Client: The target is an aminoglycoside phosphotransferase domain-containing protein from Actinosynnema sp. ALI-1.44, possibly just one domain of it. Its sequence is: MVHNDFSPHNLLVDTSGTLTGILDFGDVVRTAVVFDLAIALSNLLRADAEDLWAAPLAWLRGYVRVRPVPDEELALLPLLCTARLVQRALIASWRAQRDPARAAYVLSHASRDWATAHAARTGLDTTADRILEVRR

My starting design, an 82-residue minibinder, is: SLEELVKFFFSVTGMDSEKNPELYEQAKEFFELLMGIKNYERLIEELKRDLFKAFGDYEDDPEFEEKVKEFMKKFKKELGIN

Co-folded model of the target and the binder:
């Protein structure tokens, strides 16, 4: 199991005894937050939506009212979401090739992730501008 | 070059792009997107770590970790980072 957002203690507080001497805690926490946001937004993106980003941005607007995110990190979210979807499609395709018994389930998601990633990539620059407006 | 990087990725992971051209486009797209965030090395590492962790959970090759290290050196060289 992969755990960037699954073990908050290993990204936010997991550096208990070792945190005091090893890591820049602020940078680790910030990286985990923006990556978790990209995962959440990627799950709300739908290639068949009239406005691909309407639902994700509505969700994000609510989030940033409670937990502010630096503009530089917000602007990365479209690219990170696209990369996450491509990554999931690639992993599923690799798993299907290595483990045919699980192929049907994982490939059904890969096809959707790939289509959604293509849709998201088309408007990366425009979406970054829209995301920064979420903080108004 | 990105083409050479993707071919090396396939040699490391054992994926066969000639049987499935979509795998090639998926890998190319992934690494192109990572190049777009090259100034954010920590985010690049998170995305690559998740990818190779997922592969490693099912990989039998005892030399897989070393192959991944070699790929990472080549990838950083293509990005112009250390």
């Amino acid at each position: 199991m992969v755990h960037n957002d699954f073990s908050p203690h290993n990204l936010l507080v997991d550096t208990s005894g070792t945190l005091t001497g090893i890591l820049d805690f602020g940078d680790v926490v910030r990286t985990a937050v923006v990556f978790d946001l990209a995962i959440a937004l990627s799950n709300l993106l739908r290639a068949d939506a009239e406005d691909l980003w309407a639902a994700p941005l509505a969700w994000l607007r609510g989030y940033v009212r409670v937990r502010p995110v630096p503009d530089e990190e917000l602007a990365l979210l479209p690219l990170l979401c696209t990369a996450r979807l491509v990554q999931r499609a690639l992993i599923a395709s690799w798993r299907a090739q290595r483990d045919p018994a699980r192929a049907a389930y994982v490939l059904s998601h890969a096809s959707r992730d790939w289509a959604t990633a293509h849709a998201a990539r088309t408007g990366l620059d425009t979406t970054a501008d829209r995301i920064l407006e979420v903080r108004r | 070059s990105l083409e050479e990087l993707v071919k090396f990725f396939f040699s490391v992971t054992g994926m066969d792009s000639e049987k499935n051209p979509e795998l090639y486009e998926q890998a190319k797209e992934f690494f192109e997107l990572l190049m777009g965030i090259k100034n954010y090395e920590r985010l690049i590492e998170e995305l690559k770590r998740d990818l190779f962790k997922a592969f490693g959970d099912y990989e039998d090759d005892p030399e897989f970790e070393e192959k991944v290290k070699e790929f990472m050196k080549k990838f950083k060289k293509e990005l112009g980072i250390n």

What is the site like?

Consultant: It is helical, with nonpolar target residues such as F35, L80, V86, L90, I91, W94 and W114 alongside charged ones such as R98 and R121. All structures and outcomes here are computed, not measured. Each variant is compared with the reference, the best design so far.

Client: The binder's loop residue M15 touches the target's L90 and W94. How's predicted binding affected by M15V?

Consultant: It isn't, really. Valine keeps W94 and trades L90 for Q97, so methionine's length seems dispensable. The starting design remains the reference.

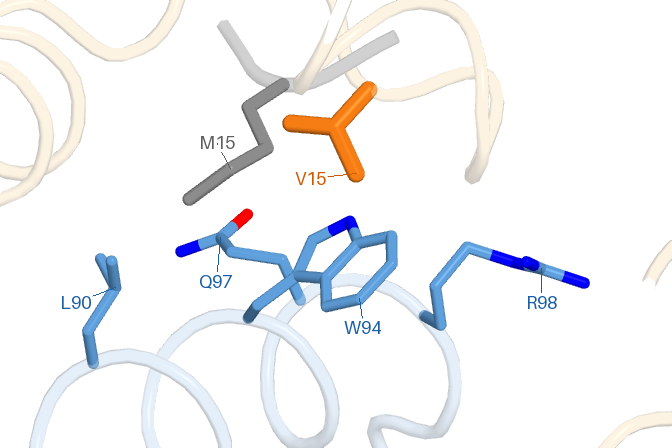
M15V beside the target's L90, W94 and Q97, with the old side chain gray, the new one orange and target residues blue. These views use one predicted model apiece and draw its polar contacts as dashes; some don't hold up in repeat predictions, and the text doesn't count them.

Client: In the binder's third helix, F55 rests against the target's I91 and W94. Characterise the predicted effect of F55Y.

Consultant: Unfavourable: binding suffers, and no reliable pose emerges. The added hydroxyl may be hard to accommodate against these nonpolar side chains.

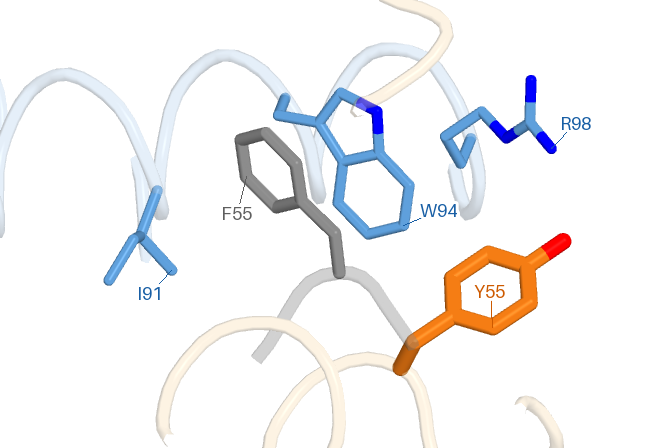
F55Y laid onto the earlier pose, with the target's I91, W94 and R98.

Client: L51, in the same helix, meets the target's L90 and I91. How would you characterise the impact of L51E on the bound state?

Consultant: It is predicted to be greatly destabilised, leaving the binder's placement uncertain. Burying a carboxylate against hydrocarbon probably costs too much lost hydration.

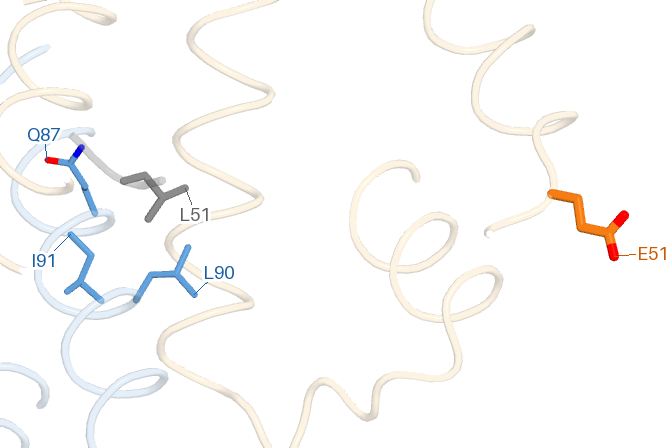
L51E laid onto the earlier pose, with the target's Q87, L90 and I91.

Client: E29, in the second helix, touches the target's V86 and W114 and forms a salt bridge with R121. Is the binder worse after E29M?

Consultant: No, it is predicted to bind better. Methionine gives up the salt bridge but touches the same residues, and the binder's F30 gains contact with V86. A flexible, nonpolar side chain probably suits V86 and W114 better than a charged one. This becomes the reference.

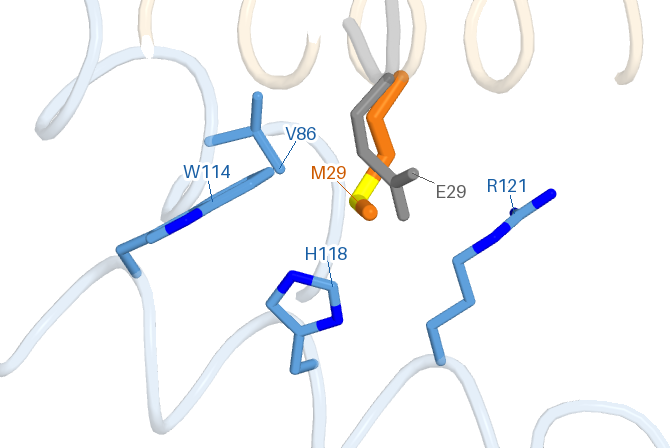
E29M among the target's V86, W114, H118 and R121.

Client: E45, in the third helix, has no lasting contact with the target. How's binding affected by E45L?

Consultant: Negatively, in the prediction. Leucine makes no lasting contact either, and the binder's L51 loses touch with the target's L90. The contacts offer no clear explanation.

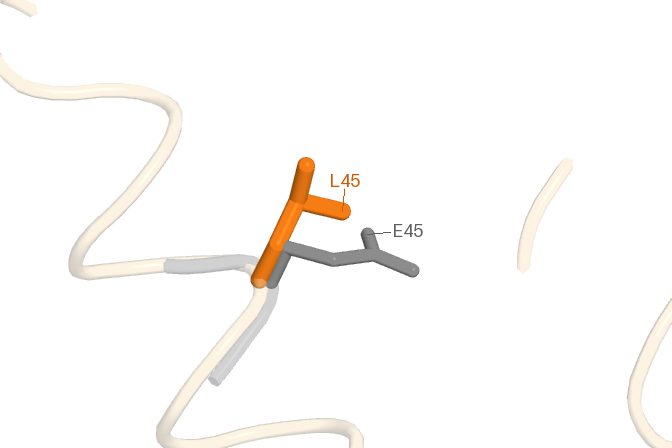
E45L, with no target residue close enough to be drawn.

Client: Q26, in the second helix, contacts the target's A89, L90 and W114 and hydrogen-bonds to S93. Characterise the effect of Q26E.

Consultant: Unfavourable: predicted binding suffers, although glutamate retains those contacts and the hydrogen bond. The shape hardly changes, so the likely cost is negative charge in largely nonpolar surroundings.

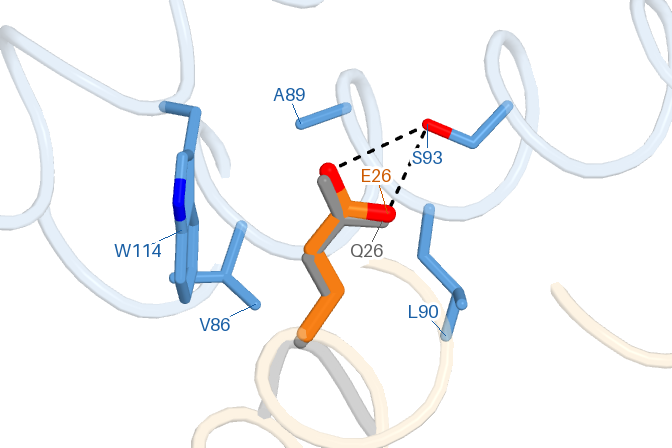
Q26E with the target's A89, L90, S93 and W114.

Client: Further along that helix, L33 lies against the target's L79, T82 and A83. What does L33R do to the bound state?

Consultant: It is predicted to be severely destabilised, with no dependable pose. Arginine is probably too long and too polar for a patch that accommodates leucine.

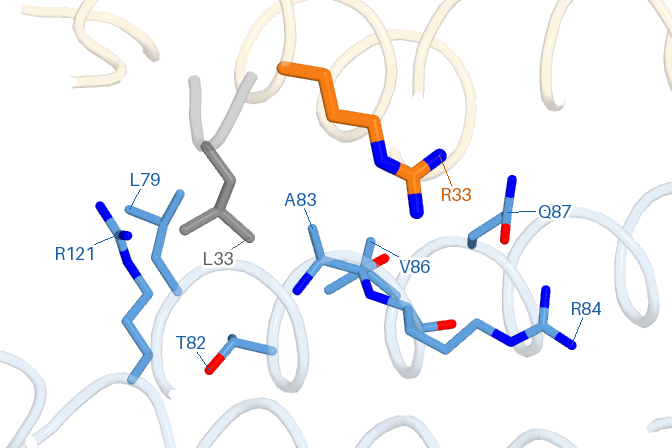
L33R laid onto the earlier pose, with the target's L79, T82, A83 and V86.

Client: M29 touches the target's V86, W114 and R121, while D57, in the third helix, has no steady partner there. Is the binder worse with M29Q and D57N together?

Consultant: Yes, it is predicted to bind far worse, and its pose is unresolved. Losing nonpolar contact at 29 is a plausible cause, but neither substitution appears alone, so D57N may matter too. The reference keeps M29 and D57.

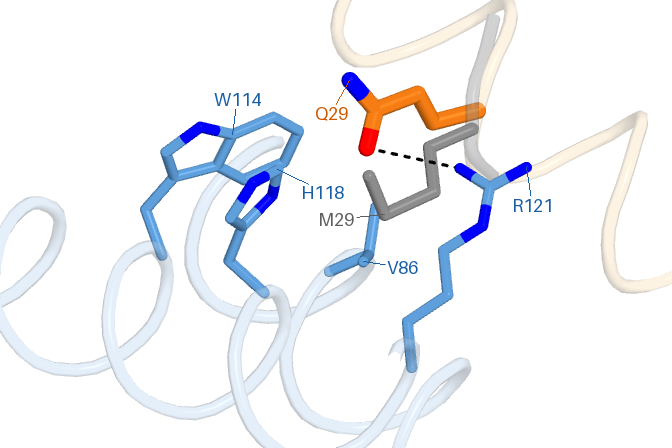
M29Q with the target's V86, W114, H118 and R121.

Client: L23, in the second helix, touches the target's S93. How's predicted binding affected by L23V?

Consultant: Hardly at all. Valine only grazes L90, S93 and Q97, suggesting that leucine's extra reach contributes little. The reference stays.

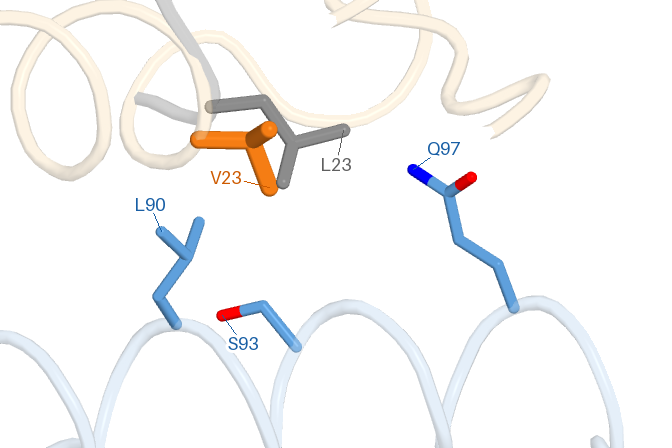
L23V near the target's L90, S93 and Q97.

Client: M15 contacts the target's L90 and W94, and E59, also in a loop, forms a salt bridge with R98. Characterise the effect of M15V with E59G.

Consultant: Neutral: predicted binding is essentially unaltered, so neither is carried forward. Valine still reaches W94, while glycine merely brushes R98. The salt bridge appears expendable, perhaps because water competes for both charges.

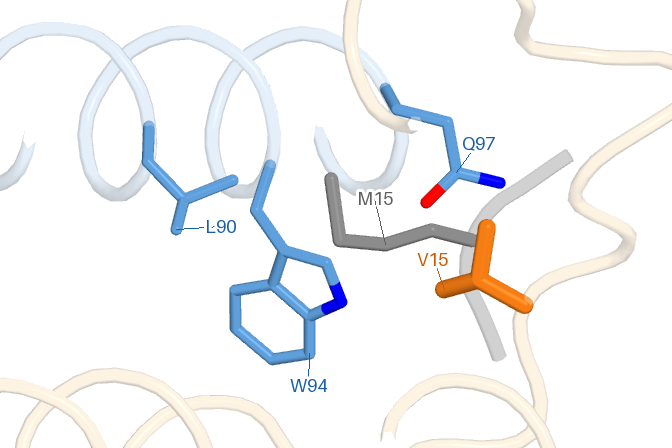
M15V with the target's L90, W94 and Q97.

Client: T13, in the first helix, has a backbone hydrogen bond with the target's W94. How would you characterise the impact of T13R on the bound state?

Consultant: It is predicted to be strongly destabilised. Arginine finds no steady partner, and elsewhere the binder's D16, E25 and F30 lose contact with the target's Q97, W114 and L90, respectively. A long, charged side chain here may disturb how the binder sits.

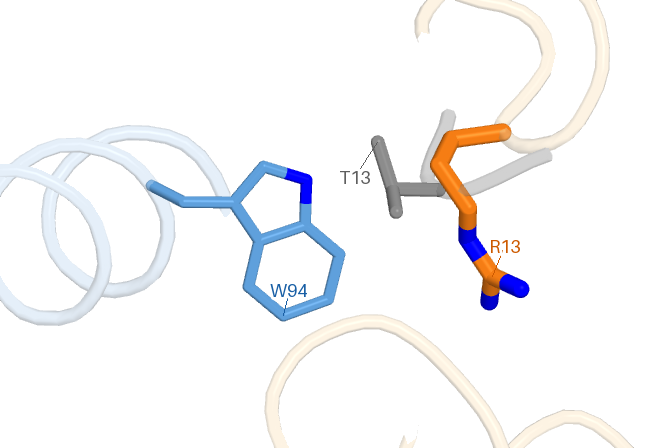
T13R near the target's W94.

Client: Back to L51, against the target's L90 and I91. Is the binder worse after L51A?

Consultant: Yes, it is predicted to bind worse. Alanine scarcely reaches I91. Taken with L51E, this suggests that the position needs nonpolar bulk, and that adding charge costs more than shrinking the side chain.

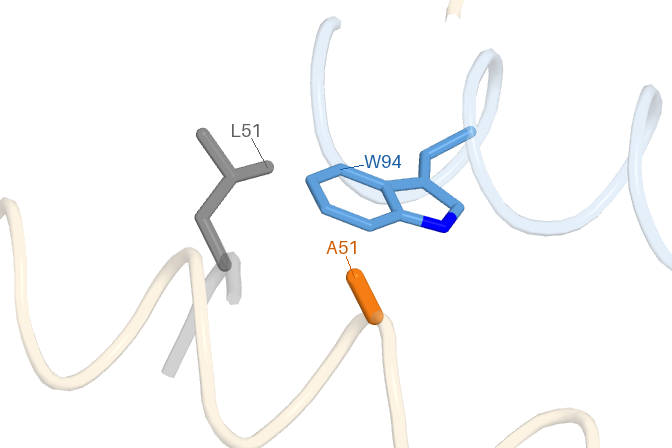
L51A near the target's W94, with the old binder laid onto the new pose.

Client: L47, in the third helix, touches the target's F35 and has a backbone hydrogen bond with Q87. How's binding affected by L47F?

Consultant: Positively, and by a large predicted margin. Phenylalanine keeps both interactions and also reaches L80, A83 and R84. Its broad ring probably fills space that leucine leaves open, outweighing the lost contact between the binder's L51 and the target's L90. This is now the reference.

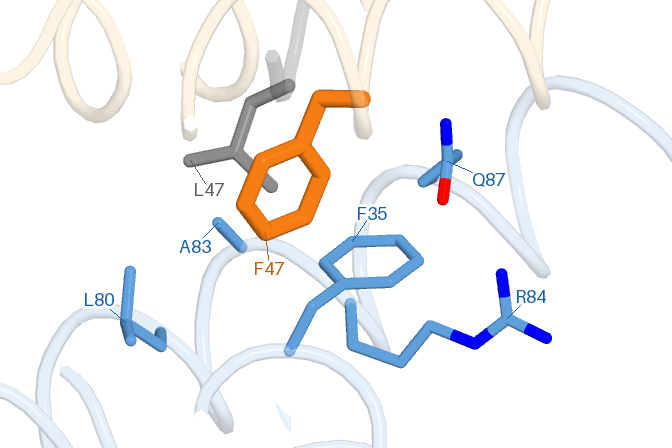
L47F among the target's F35, L80, A83, R84 and Q87.

Client: Given those contacts of F47, characterise the effect of F47M.

Consultant: Very unfavourable: predicted binding suffers heavily. Methionine retains the target's F35 and A83 and the bond with Q87, but loses L80 and R84. Since leucine also falls short, the ring's size and shape seem to matter beyond being nonpolar.

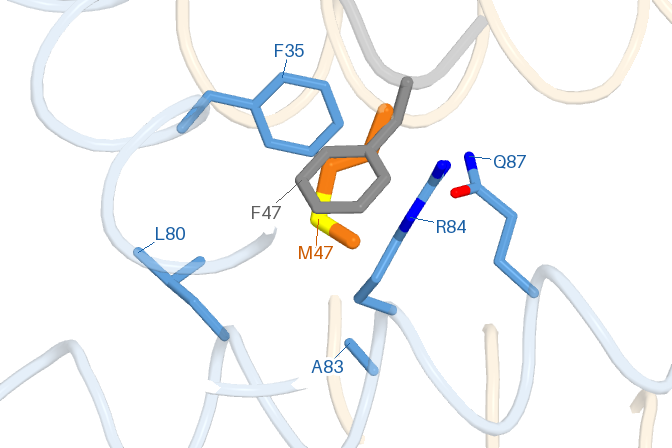
F47M among the target's F35, L80, A83, R84 and Q87.

Client: T13 has its backbone bond with the target's W94, while Q26 touches A89 and W114 and hydrogen-bonds to S93. What do T13I and Q26K together do to the bound state?

Consultant: It is predicted to be stabilised, and both enter the reference. Isoleucine only skims W94, while lysine lies along A89, L90, S93 and W114. Both hydrogen bonds go, though the binder's N20 gains one with the target's Q97. Lysine's long hydrocarbon stem may suit this surface while letting its charge reach water, but neither substitution can be credited alone.

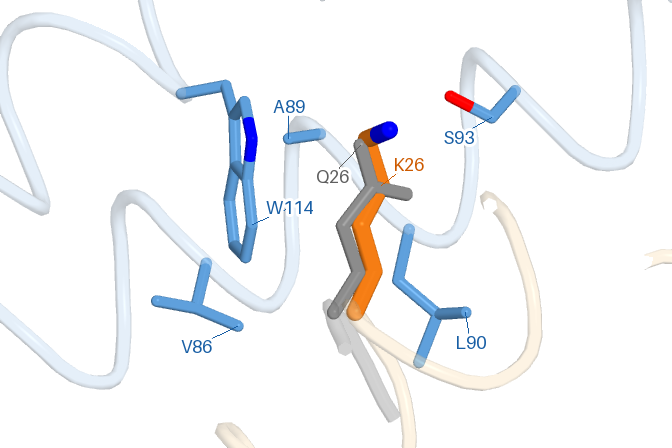
Q26K with the target's A89, L90, S93 and W114.

Client: F55 still rests against the target's I91 and W94. Is the binder worse after F55M?

Consultant: No, it is predicted to bind about the same, and the reference stays. Methionine keeps W94 but loses I91. Set beside F55Y, this suggests that nonpolar character matters more here than a ring.

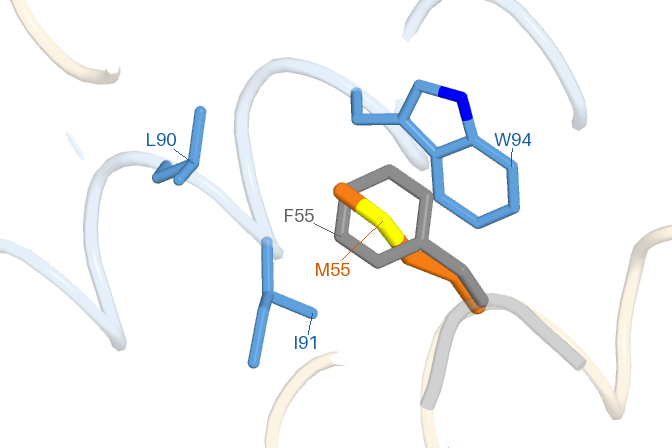
F55M with the target's L90, I91 and W94.

Client: Which design is best overall?

Consultant: The one carrying T13I, Q26K, E29M and L47F. It has a confidently modelled interface and is predicted to bind far better than the start. Its sequence is: SLEELVKFFFSVIGMDSEKNPELYEKAKMFFELLMGIKNYERLIEEFKRDLFKAFGDYEDDPEFEEKVKEFMKKFKKELGIN

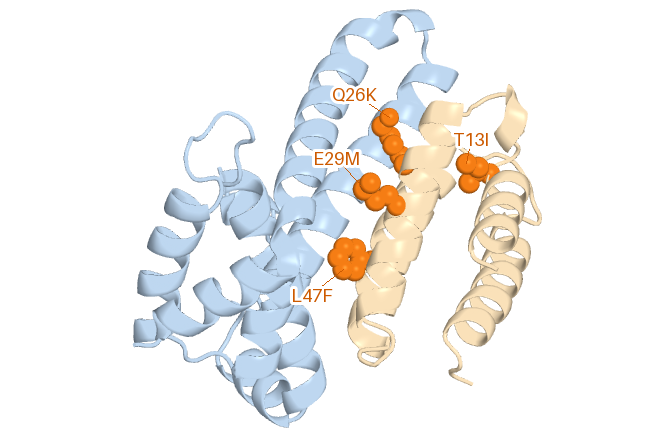
The final complex, with the target pale blue, the binder pale orange and side chains that differ from the start as orange spheres.

Client: What does this target want from a binder?

Consultant: The predictions favour well-fitted nonpolar side chains on the binder's second and third helices. The clearest preference is phenylalanine at 47, against the target's F35, L80, A83 and R84. They also favour methionine at 29 against V86 and W114, leucine at 33 by T82 and A83, leucine at 51 against I91, and phenylalanine or methionine at 55 against W94. Lysine at 26 and isoleucine at 13 are supported only as a pair. Binder positions 15 and 23 tolerate valine, and the salt bridges from 29 and 59 appear dispensable.

The predictions argue against glutamate at 26 or 51, arginine at 13 or 33, tyrosine at 55, and smaller side chains at 47 or 51. Nonpolar character is not a gain everywhere, either: at 45, which has no steady target contact, they favour glutamate over leucine.